# Reworking a Nanobody Surface Against a CdiI Immunity Protein

The target is a CdiI immunity protein domain-containing protein from *Streptomyces*. The binder is a nanobody, a single antibody domain that makes contact mainly through three loops, CDR1 to CDR3.

Target sequence: MHFGVVVAILYCVQFSRELGESEVERIARMMLEQPFYDLTTEEEYASITAALAEDSWDRDLSWQPHDESSVRDFLRRLLERLDELRPWREPPFRALGLDR

Starting binder sequence, the first parent sequence: EVQLQASGGGLVQAGGSLRLSCAASGRTDSGFLGAWFRQAPGKEREFVTAIILFMGQPSYTDSVKGRFTISRDNAKNTVYLEMNSLKPEDTAVYYCATSTTPNPEGISRPELYNYWGQGTQVTVSS

The two are predicted to dock like this:
């Protein structure tokens, strides 16, 4: 369970007035370019999925303005956008077995 | 439910170097900040440095800037403090701490950190 991925996402959107499509695109691109916690994009995707599977979040999120309902909706749209951007790049060494 | 173990302290001469480690165990998968505080005898605990664990962003108190470097290794759940050009006024017990909740106004406020290590003594002789 990697709820820290959700915390990192919320940190990056805490000053956004609304969690709209421009924020979905920005966060999706950021996660593909520089994954949080040195995780792979697949691990970040799995972490968001696991967080959405919890019926309620027993964590203090009062440090940021977005309510849980809005955050959950944003995370679902983020997963959809990440799916649209597949296939995600893998490190060249693992994908090809060659140094590039 | 996070346990922190600070280590690496000791006695060094002024101008010397030490490297502190803070190893986390237990439920470590939602950490936000790793930090070092220090406390000299008769003084209040003071902020030294912190790092945002998910992106590696450091912050330093002015008196250590340029001499101390914080880093993290998320695979080992460990935060490090490299201390160079040590001065007698750096003498203190060094405590590591973590937060699982961001506080954008309070990285230097010790009451906002959830978990604390026992501390490691650093003594800098002149």
């Amino acid at each position: 369970m990697h709820f820290g991925v959700v915390v990192a996402i919320l940190y990056c959107v805490q000053f956004s007035r609304e969690l709209g499509e421009s924020e979905v695109e920005r966060i999706a691109r950021m996660m593909l370019e520089q994954p949080f916690y040195d995780l792979t994009t697949e691990e970040e995707y799995a972490s968001i999925t696991a967080a959405l599977a919890e019926d309620s979040w027993d964590r203090d999120l009062s440090w940021q303005p977005h309510d849980e309902s809005s955050v959950r909706d944003f995370l679902r749209r983020l997963l959809e956008r990440l799916d649209e951007l597949r296939p995600w790049r893998e490190p060249p060494f693992r994908a090809l077995g060659l140094d590039r | 439910e996070v346990q922190l173990q600070a280590s690496g302290g000791g006695l060094v001469q002024a101008g010397g170097s030490l490297r502190l480690s803070c190893a986390a165990s237990g439920r470590t998968d939602s950490g936000f900040l790793g930090a070092w505080f220090r406390q000299a005898p008769g003084k209040e605990r003071e902020f030294v440095t912190a790092i945002i664990l998910f992106m590696g962003q450091p912050s330093y108190t002015d008196s250590v800037k340029g001499r101390f470097t914080i880093s993290r290794d998320n695979a080992k759940n460990t935060v490090y403090l490299e201390m160079n050009s040590l001065k007698p006024e750096d003498t203190a017990v060094y405590y590591c701490a973590t937060s699982t909740t961001p506080n954008p106004e309070g990285i230097s406020r010790p009451e906002l950190y959830n978990y604390w290590g026992q501390g490691t003594q650093v003594t800098v002789s002149s």

Numbering runs sequentially along each chain as shown. Every structure and outcome here is computed rather than measured, and may be mistaken.

The site on the target is largely greasy and aromatic. A helix presents A8 and Y11, and nearby loops add F36, Y37 and W63. The binder's F54 (CDR2) sits among A8, Y11, F36 and Y37, while its F32 (CDR1) meets Y11. Its T101 and P102 (CDR3) lie against W63. At the edges, the binder's D29 (CDR1) reaches the target's first residues, and its framework R72 forms a salt bridge with the target's D38.

Each round changes the parent sequence, which is replaced only when a variant is predicted to bind better.

## Round 1: D29Y/F54H

D29 touches the target's M1 and H2, and its backbone hydrogen-bonds with that of G4. F54 fills the aromatic pocket described above, and its backbone pairs with Y37's. The round puts tyrosine at 29 and histidine at 54.

The double change is predicted to be strongly deleterious, so the parent sequence stands. The model gives no reliable placement for either new side chain. Histidine is smaller and more polar than phenylalanine, which may suit a greasy pocket less well, but the two changes cannot be separated.

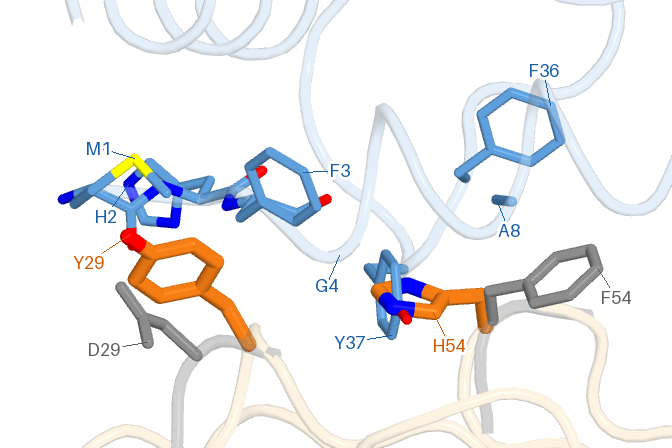
The changes D29Y and F54H, with the old side chains in gray, the new ones in orange and target residues including H2, A8, F36 and Y37 in blue. These views use one predicted model apiece and draw its polar contacts as dashes; the description keeps to bonds found in a majority of the models.

## Round 2: S30Y/T101Y

S30, in CDR1, only grazes the target's F3 and G4. T101, in CDR3, rests against W63. Both become tyrosine, which is much larger and aromatic.

The pair is predicted to bind worse, and the parent sequence is kept. Neither tyrosine settles into a dependable position. Bulk may be hard to accommodate at one or both sites, though the model does not show which.

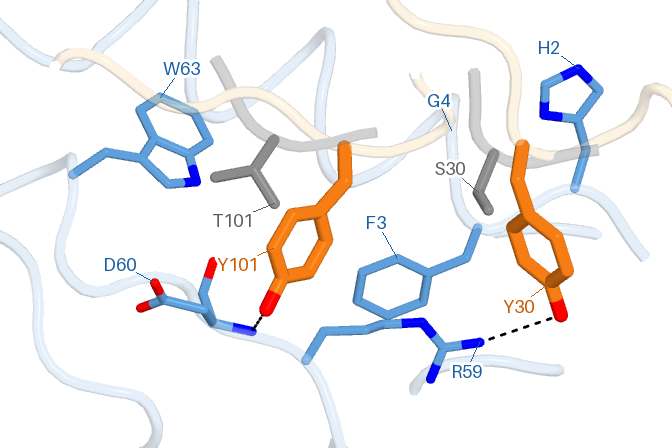
The changes S30Y and T101Y near target residues F3, G4, R59 and W63.

## Round 3: D29Q/F32Y

Glutamine at 29 keeps polarity but drops aspartate's negative charge. At 32, where phenylalanine meets Y11, tyrosine adds a hydroxyl to the ring.

The modelled interface deteriorates badly, and the parent sequence remains. No trustworthy contacts emerge for either residue. The added polar group may be unwelcome on a greasy surface, but the lost charge at 29 is an equally open explanation.

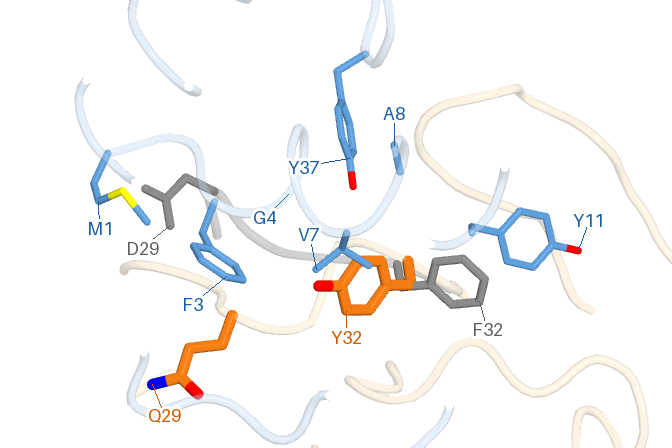
The changes D29Q and F32Y near target residues M1, G4, V7 and Y11.

## Round 4: D29M

This change tests position 29 alone. Methionine replaces the aspartate beside M1 and H2 with a longer, uncharged, greasy side chain.

It is predicted to bind much more weakly, so the parent sequence is retained. The new side chain cannot be placed with confidence. With no second change to blame, the result suggests that aspartate itself matters here, perhaps through its negative charge.

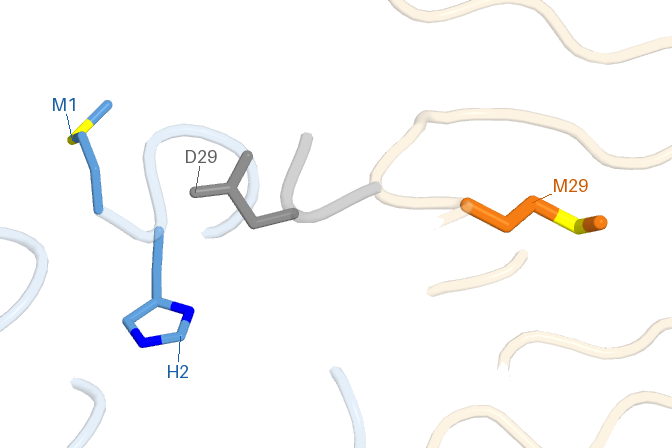
The change D29M beside target residues M1 and H2.

## Round 5: F32L/F54L

Both phenylalanines that face the target's greasy patch become leucine: F32, against Y11, and F54, among A8, Y11, F36 and Y37.

The modelled interaction gets far weaker, and the parent sequence carries on. Neither leucine has a clear pose. Leucine is greasy but lacks an aromatic ring, so less contact with the target's aromatic residues is a plausible cause. The round does not say which position matters more.

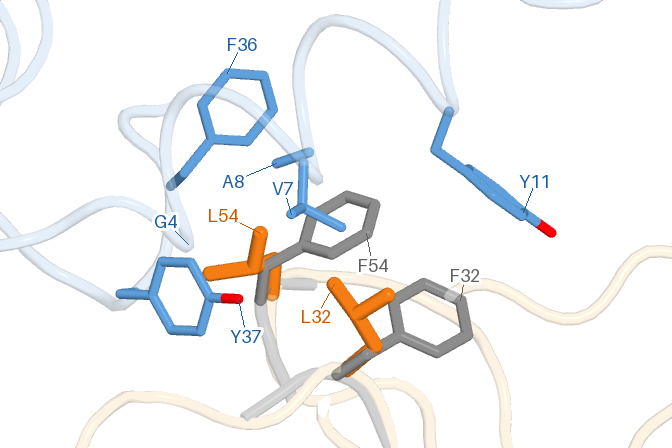
The changes F32L and F54L near target residues V7, Y11, F36 and Y37.

## Round 6: D29L/L53I

Leucine replaces the aspartate at 29. In CDR2, L53, which makes only slight contact with Y37, becomes isoleucine, a side chain of the same size but different shape.

The pair is predicted to be highly deleterious; the parent sequence is unchanged. Again the new contacts cannot be read reliably. Loss of the charge at 29 may contribute, as it may have with methionine, but a share for L53I cannot be excluded.

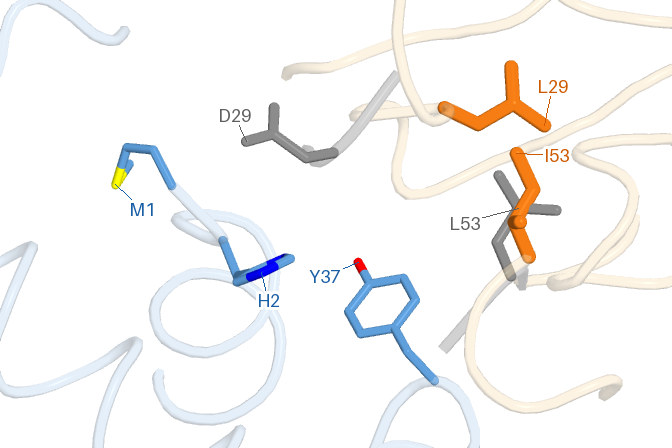
The changes D29L and L53I near target residues M1, H2 and Y37.

## Round 7: D29L/P102L

Leucine appears at 29 again, now with a change in CDR3. There P102, a rigid proline, lies against Y11 and W63, and it becomes the more flexible leucine.

The modelled interface is much worse, and the parent sequence holds. Neither leucine is placed convincingly. Losing proline's rigidity could matter, but position 29 changed as well, so P102L cannot be judged by itself.

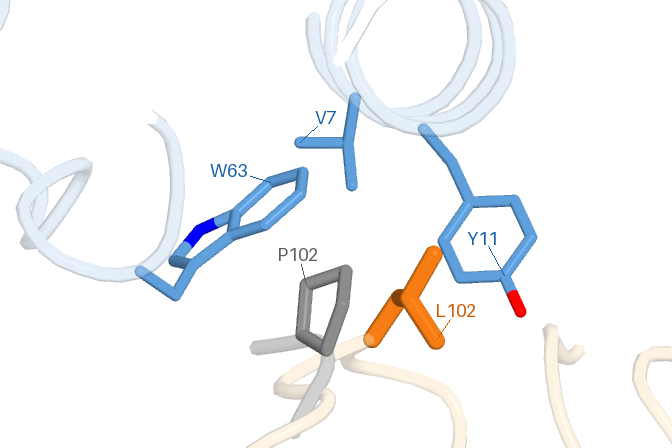
The change P102L near target residues V7, Y11 and W63.

## Round 8: S30Q

S30 just brushes F3 and G4. Glutamine is longer and still polar.

This single change is predicted to be beneficial, and S30Q joins the parent sequence. Q30 still touches F3 and G4 lightly and now also reaches R59. Elsewhere, the binder's F32 gains contact with V7, and its N74 hydrogen-bonds to D38. A longer polar side chain probably suits this charged, partly exposed edge.

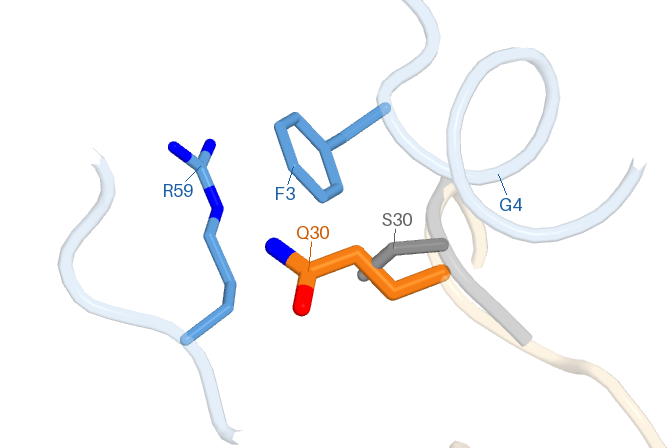
The change S30Q near target residues F3, G4 and R59.

## Round 9: D29V/P104E

In the current parent sequence, D29 lies against H2, and its backbone hydrogen-bonds to H2 and G4. Valine replaces it. P104, in CDR3, has no steady contact with the target and becomes glutamate.

The pair is predicted to bind worse and is not carried forward. The binder adopts a different pose, with V29 against D38 and E104 touching F3 and forming a salt bridge with R59. That new bridge evidently does not make up for the rest, but the altered pose prevents a residue-by-residue explanation.

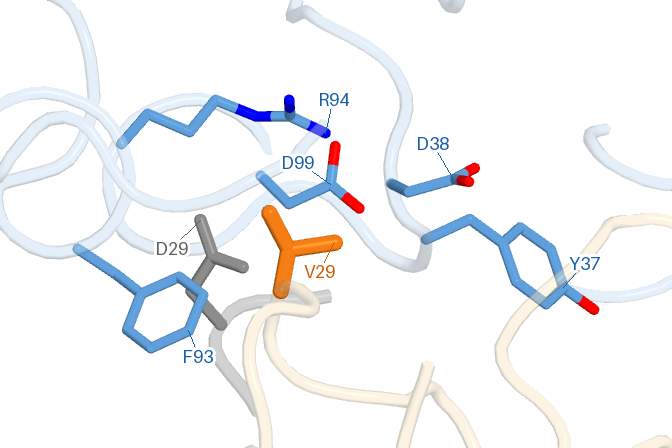
The change D29V in the new pose, near target residues Y37, D38, F93 and R94.

## Round 10: F32W/T101V

F32 now touches V7 and Y11, and tryptophan enlarges it. T101, against W63, becomes valine, which is similar in size but has no hydroxyl.

The modelled interaction is far weaker, so the parent sequence stays. W32 keeps Y11 but loses V7, while V101 still meets W63. D29 gains a salt bridge with R59, yet F54 loses contact with C12 and N74 loses its hydrogen bond to D38. Tryptophan may be too large for the space at 32, although T101V could also contribute.

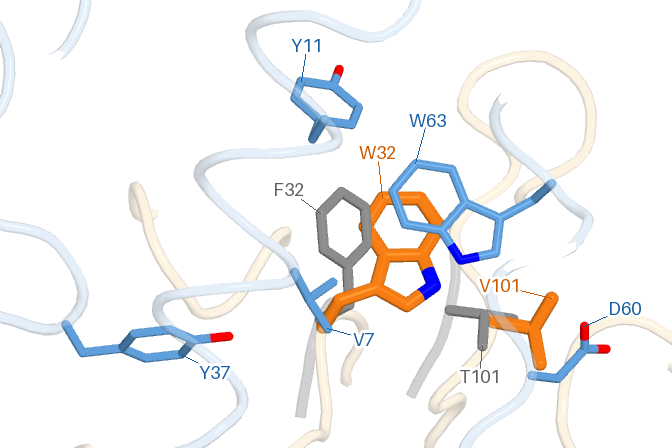
The changes F32W and T101V near target residues V7, Y11, D60 and W63.

## Round 11: G56K

G56, in CDR2, has no side chain and no steady contact. Lysine brings length and positive charge near the target's acidic D38.

Tested alone, it is predicted to be strongly deleterious, and the parent sequence is kept. The lysine has no dependable placement. Opposite charges would suggest a gain, so the contacts leave this result unexplained.

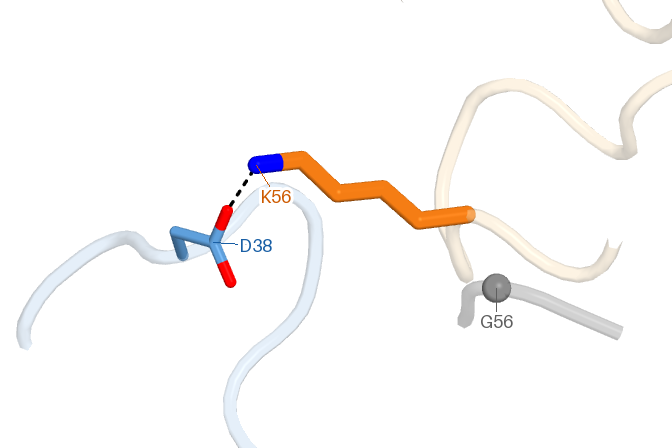
The change G56K near target residue D38.

## Round 12: F32I

Position 32 changes alone, from phenylalanine, against V7 and Y11, to the smaller, branched isoleucine.

The modelled interface improves, and F32I enters the parent sequence. The pose shifts: I32 touches V7, Y11 and W63, D29 meets F3 and forms a salt bridge with R59, and Q30's side chain hydrogen-bonds to the backbone of D60. In exchange, D29 leaves H2, G31's backbone loses its hydrogen bond to Y37, and F54 loses C12. A compact greasy side chain may let the loop sit better here.

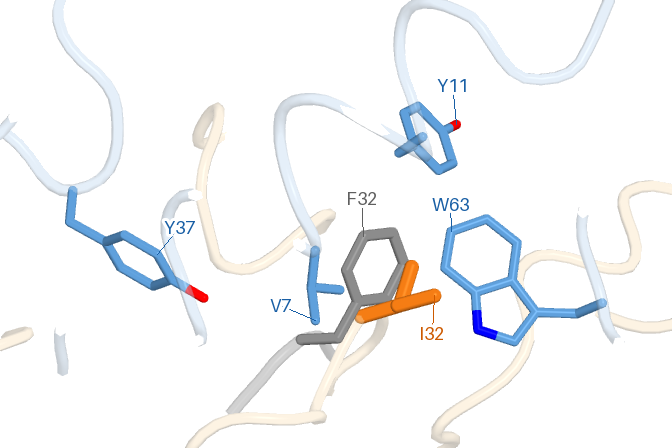
The change F32I near target residues V7, Y11, Y37 and W63.

## Round 13: L33Y/G56K

L33, in CDR1, has no steady contact, and neither does G56. Tyrosine goes in at 33, and lysine returns at 56, this time with I32 in place.

The pair is predicted to bind more tightly, and both changes are carried forward. K56 forms a salt bridge with D38, Y33 lightly touches Y11, and P102 gains Q14, while T101 loses W63. The pairing of opposite charges likely helps, but credit cannot be divided between the two changes.

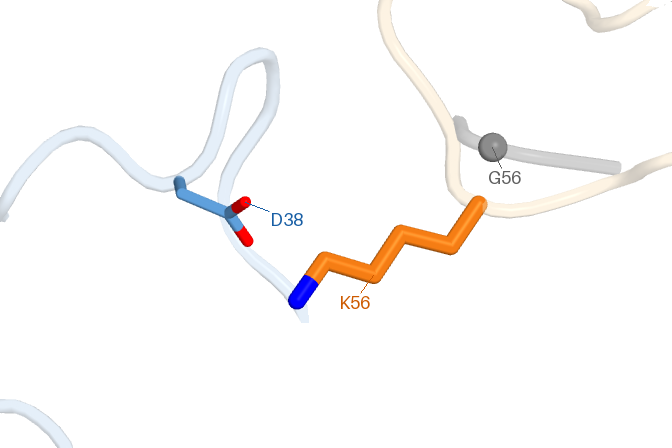
The change G56K beside target residue D38.

## Round 14: K56Y/P102H

K56, bridged to D38, becomes the uncharged tyrosine. P102, against Y11, Q14 and W63, becomes histidine.

The double change is predicted to be severely deleterious, and the parent sequence remains. Y56 turns to the target's R100. H102 keeps its neighbors, adding F15 and a hydrogen bond to Q14, but D29 loses F3, Q30 loses its bond to D60, and I32 loses V7. Losing the charge pair with D38 is a likely cost, with P102H's share unknown.

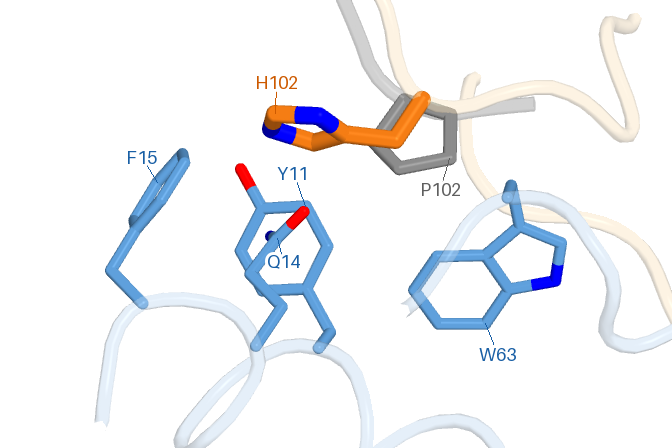
The change P102H near target residues Y11, Q14, F15 and W63.

## Round 15: Y33D

Y33, which lightly touches Y11, becomes aspartate, a small and negatively charged residue.

This lone change is predicted to bind much worse, so Y33 stays. The aspartate's position is uncertain. A charge facing an aromatic neighbor is probably a poor exchange for a ring.

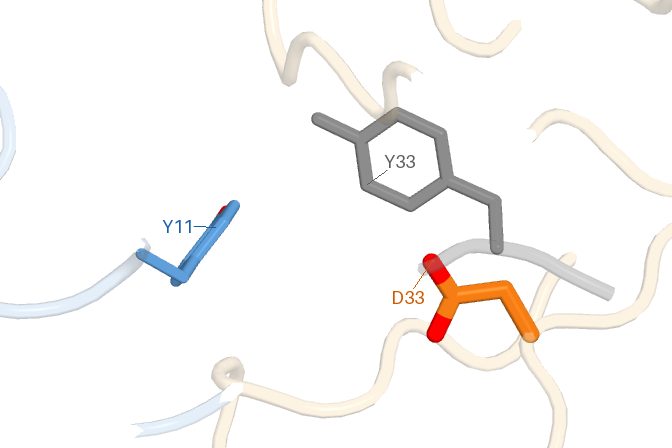
The change Y33D near target residue Y11.

## Round 16: I32V/T100S

I32, against V7, Y11 and W63, loses one carbon to become valine. T100, in CDR3, barely meets W63 and becomes the slightly smaller serine.

The modelled interface deteriorates sharply, and the parent sequence is unchanged. V32 keeps only Y11, and S100 still grazes W63. Q30's bond to D60 and P102's contact with Q14 also disappear. Valine may be too short to fill the space, though T100S changed too.

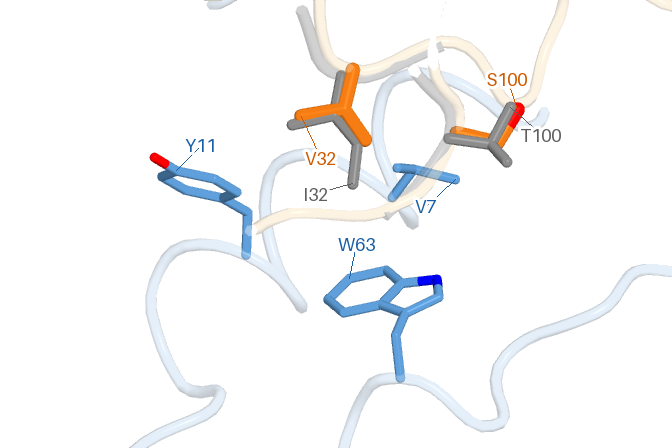
The changes I32V and T100S near target residues V7, Y11 and W63.

## Round 17: P58T/P104E

P58, in CDR2, and P104, in CDR3, both lack steady contacts. Threonine replaces the first, and glutamate is tried again at the second, now with D29 intact.

The pair is predicted to be beneficial and becomes the new parent sequence. E104 hydrogen-bonds to Y11, and Y33 now packs against Y11 and hydrogen-bonds to it as well. T58 still has no steady contact. Added polar contact around Y11's hydroxyl is a reasonable explanation, but P58T was not tested apart.

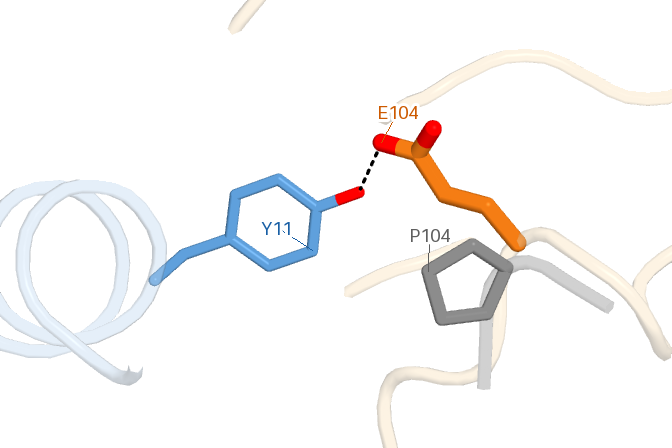
The change P104E near target residue Y11.

## The final design

The last parent sequence is the overall best, predicted to bind far better than the start. It carries S30Q, F32I, L33Y, G56K, P58T and P104E.

Final binder sequence: EVQLQASGGGLVQAGGSLRLSCAASGRTDQGIYGAWFRQAPGKEREFVTAIILFMKQTSYTDSVKGRFTISRDNAKNTVYLEMNSLKPEDTAVYYCATSTTPNEEGISRPELYNYWGQGTQVTVSS

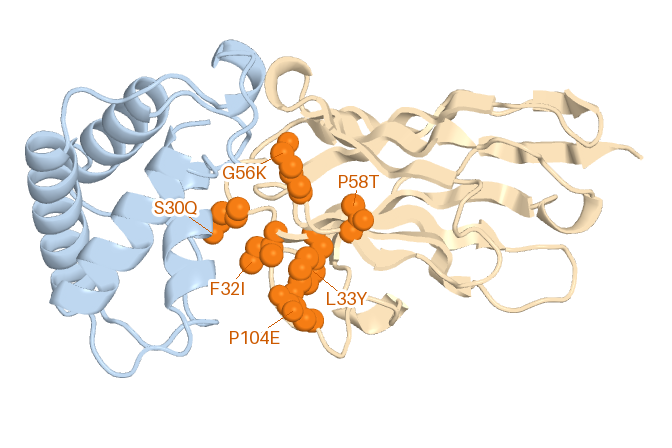
The whole final complex, with the target in pale blue, the binder in pale orange and the side chains that differ from the start as orange spheres.

## What this target wants from a binder

The predictions favor a greasy center with charged and polar edges. At the center, the target's V7, Y11 and W63 favor a medium-sized, nonpolar side chain at binder position 32. Isoleucine improves on phenylalanine there, whereas tyrosine, leucine, tryptophan and valine all appear in failed pairs, so their individual effects remain uncertain. F54 is best kept: histidine and leucine both fail there, though never alone. Y11 also favors tyrosine at 33, where aspartate alone is harmful.

At the edges, the predictions favor keeping D29, which faces R59 in the final model. Every replacement tried is uncharged and fares worse, including methionine by itself. Glutamine suits position 30, while tyrosine there failed alongside T101Y. Near D38, positive charge is favored from R72 and K56, but lysine at 56 depends on context: it fails alone in an earlier parent sequence and succeeds later alongside L33Y.

In CDR3, P102 is the cautious choice against Y11 and W63, since both replacements failed in company. Glutamate at 104 fails with D29V but succeeds with P58T, so its value also depends on its surroundings. Above all, the predictions advise against giving up D29's charge, placing an acid at 33, or judging a change apart from the sequence that carries it.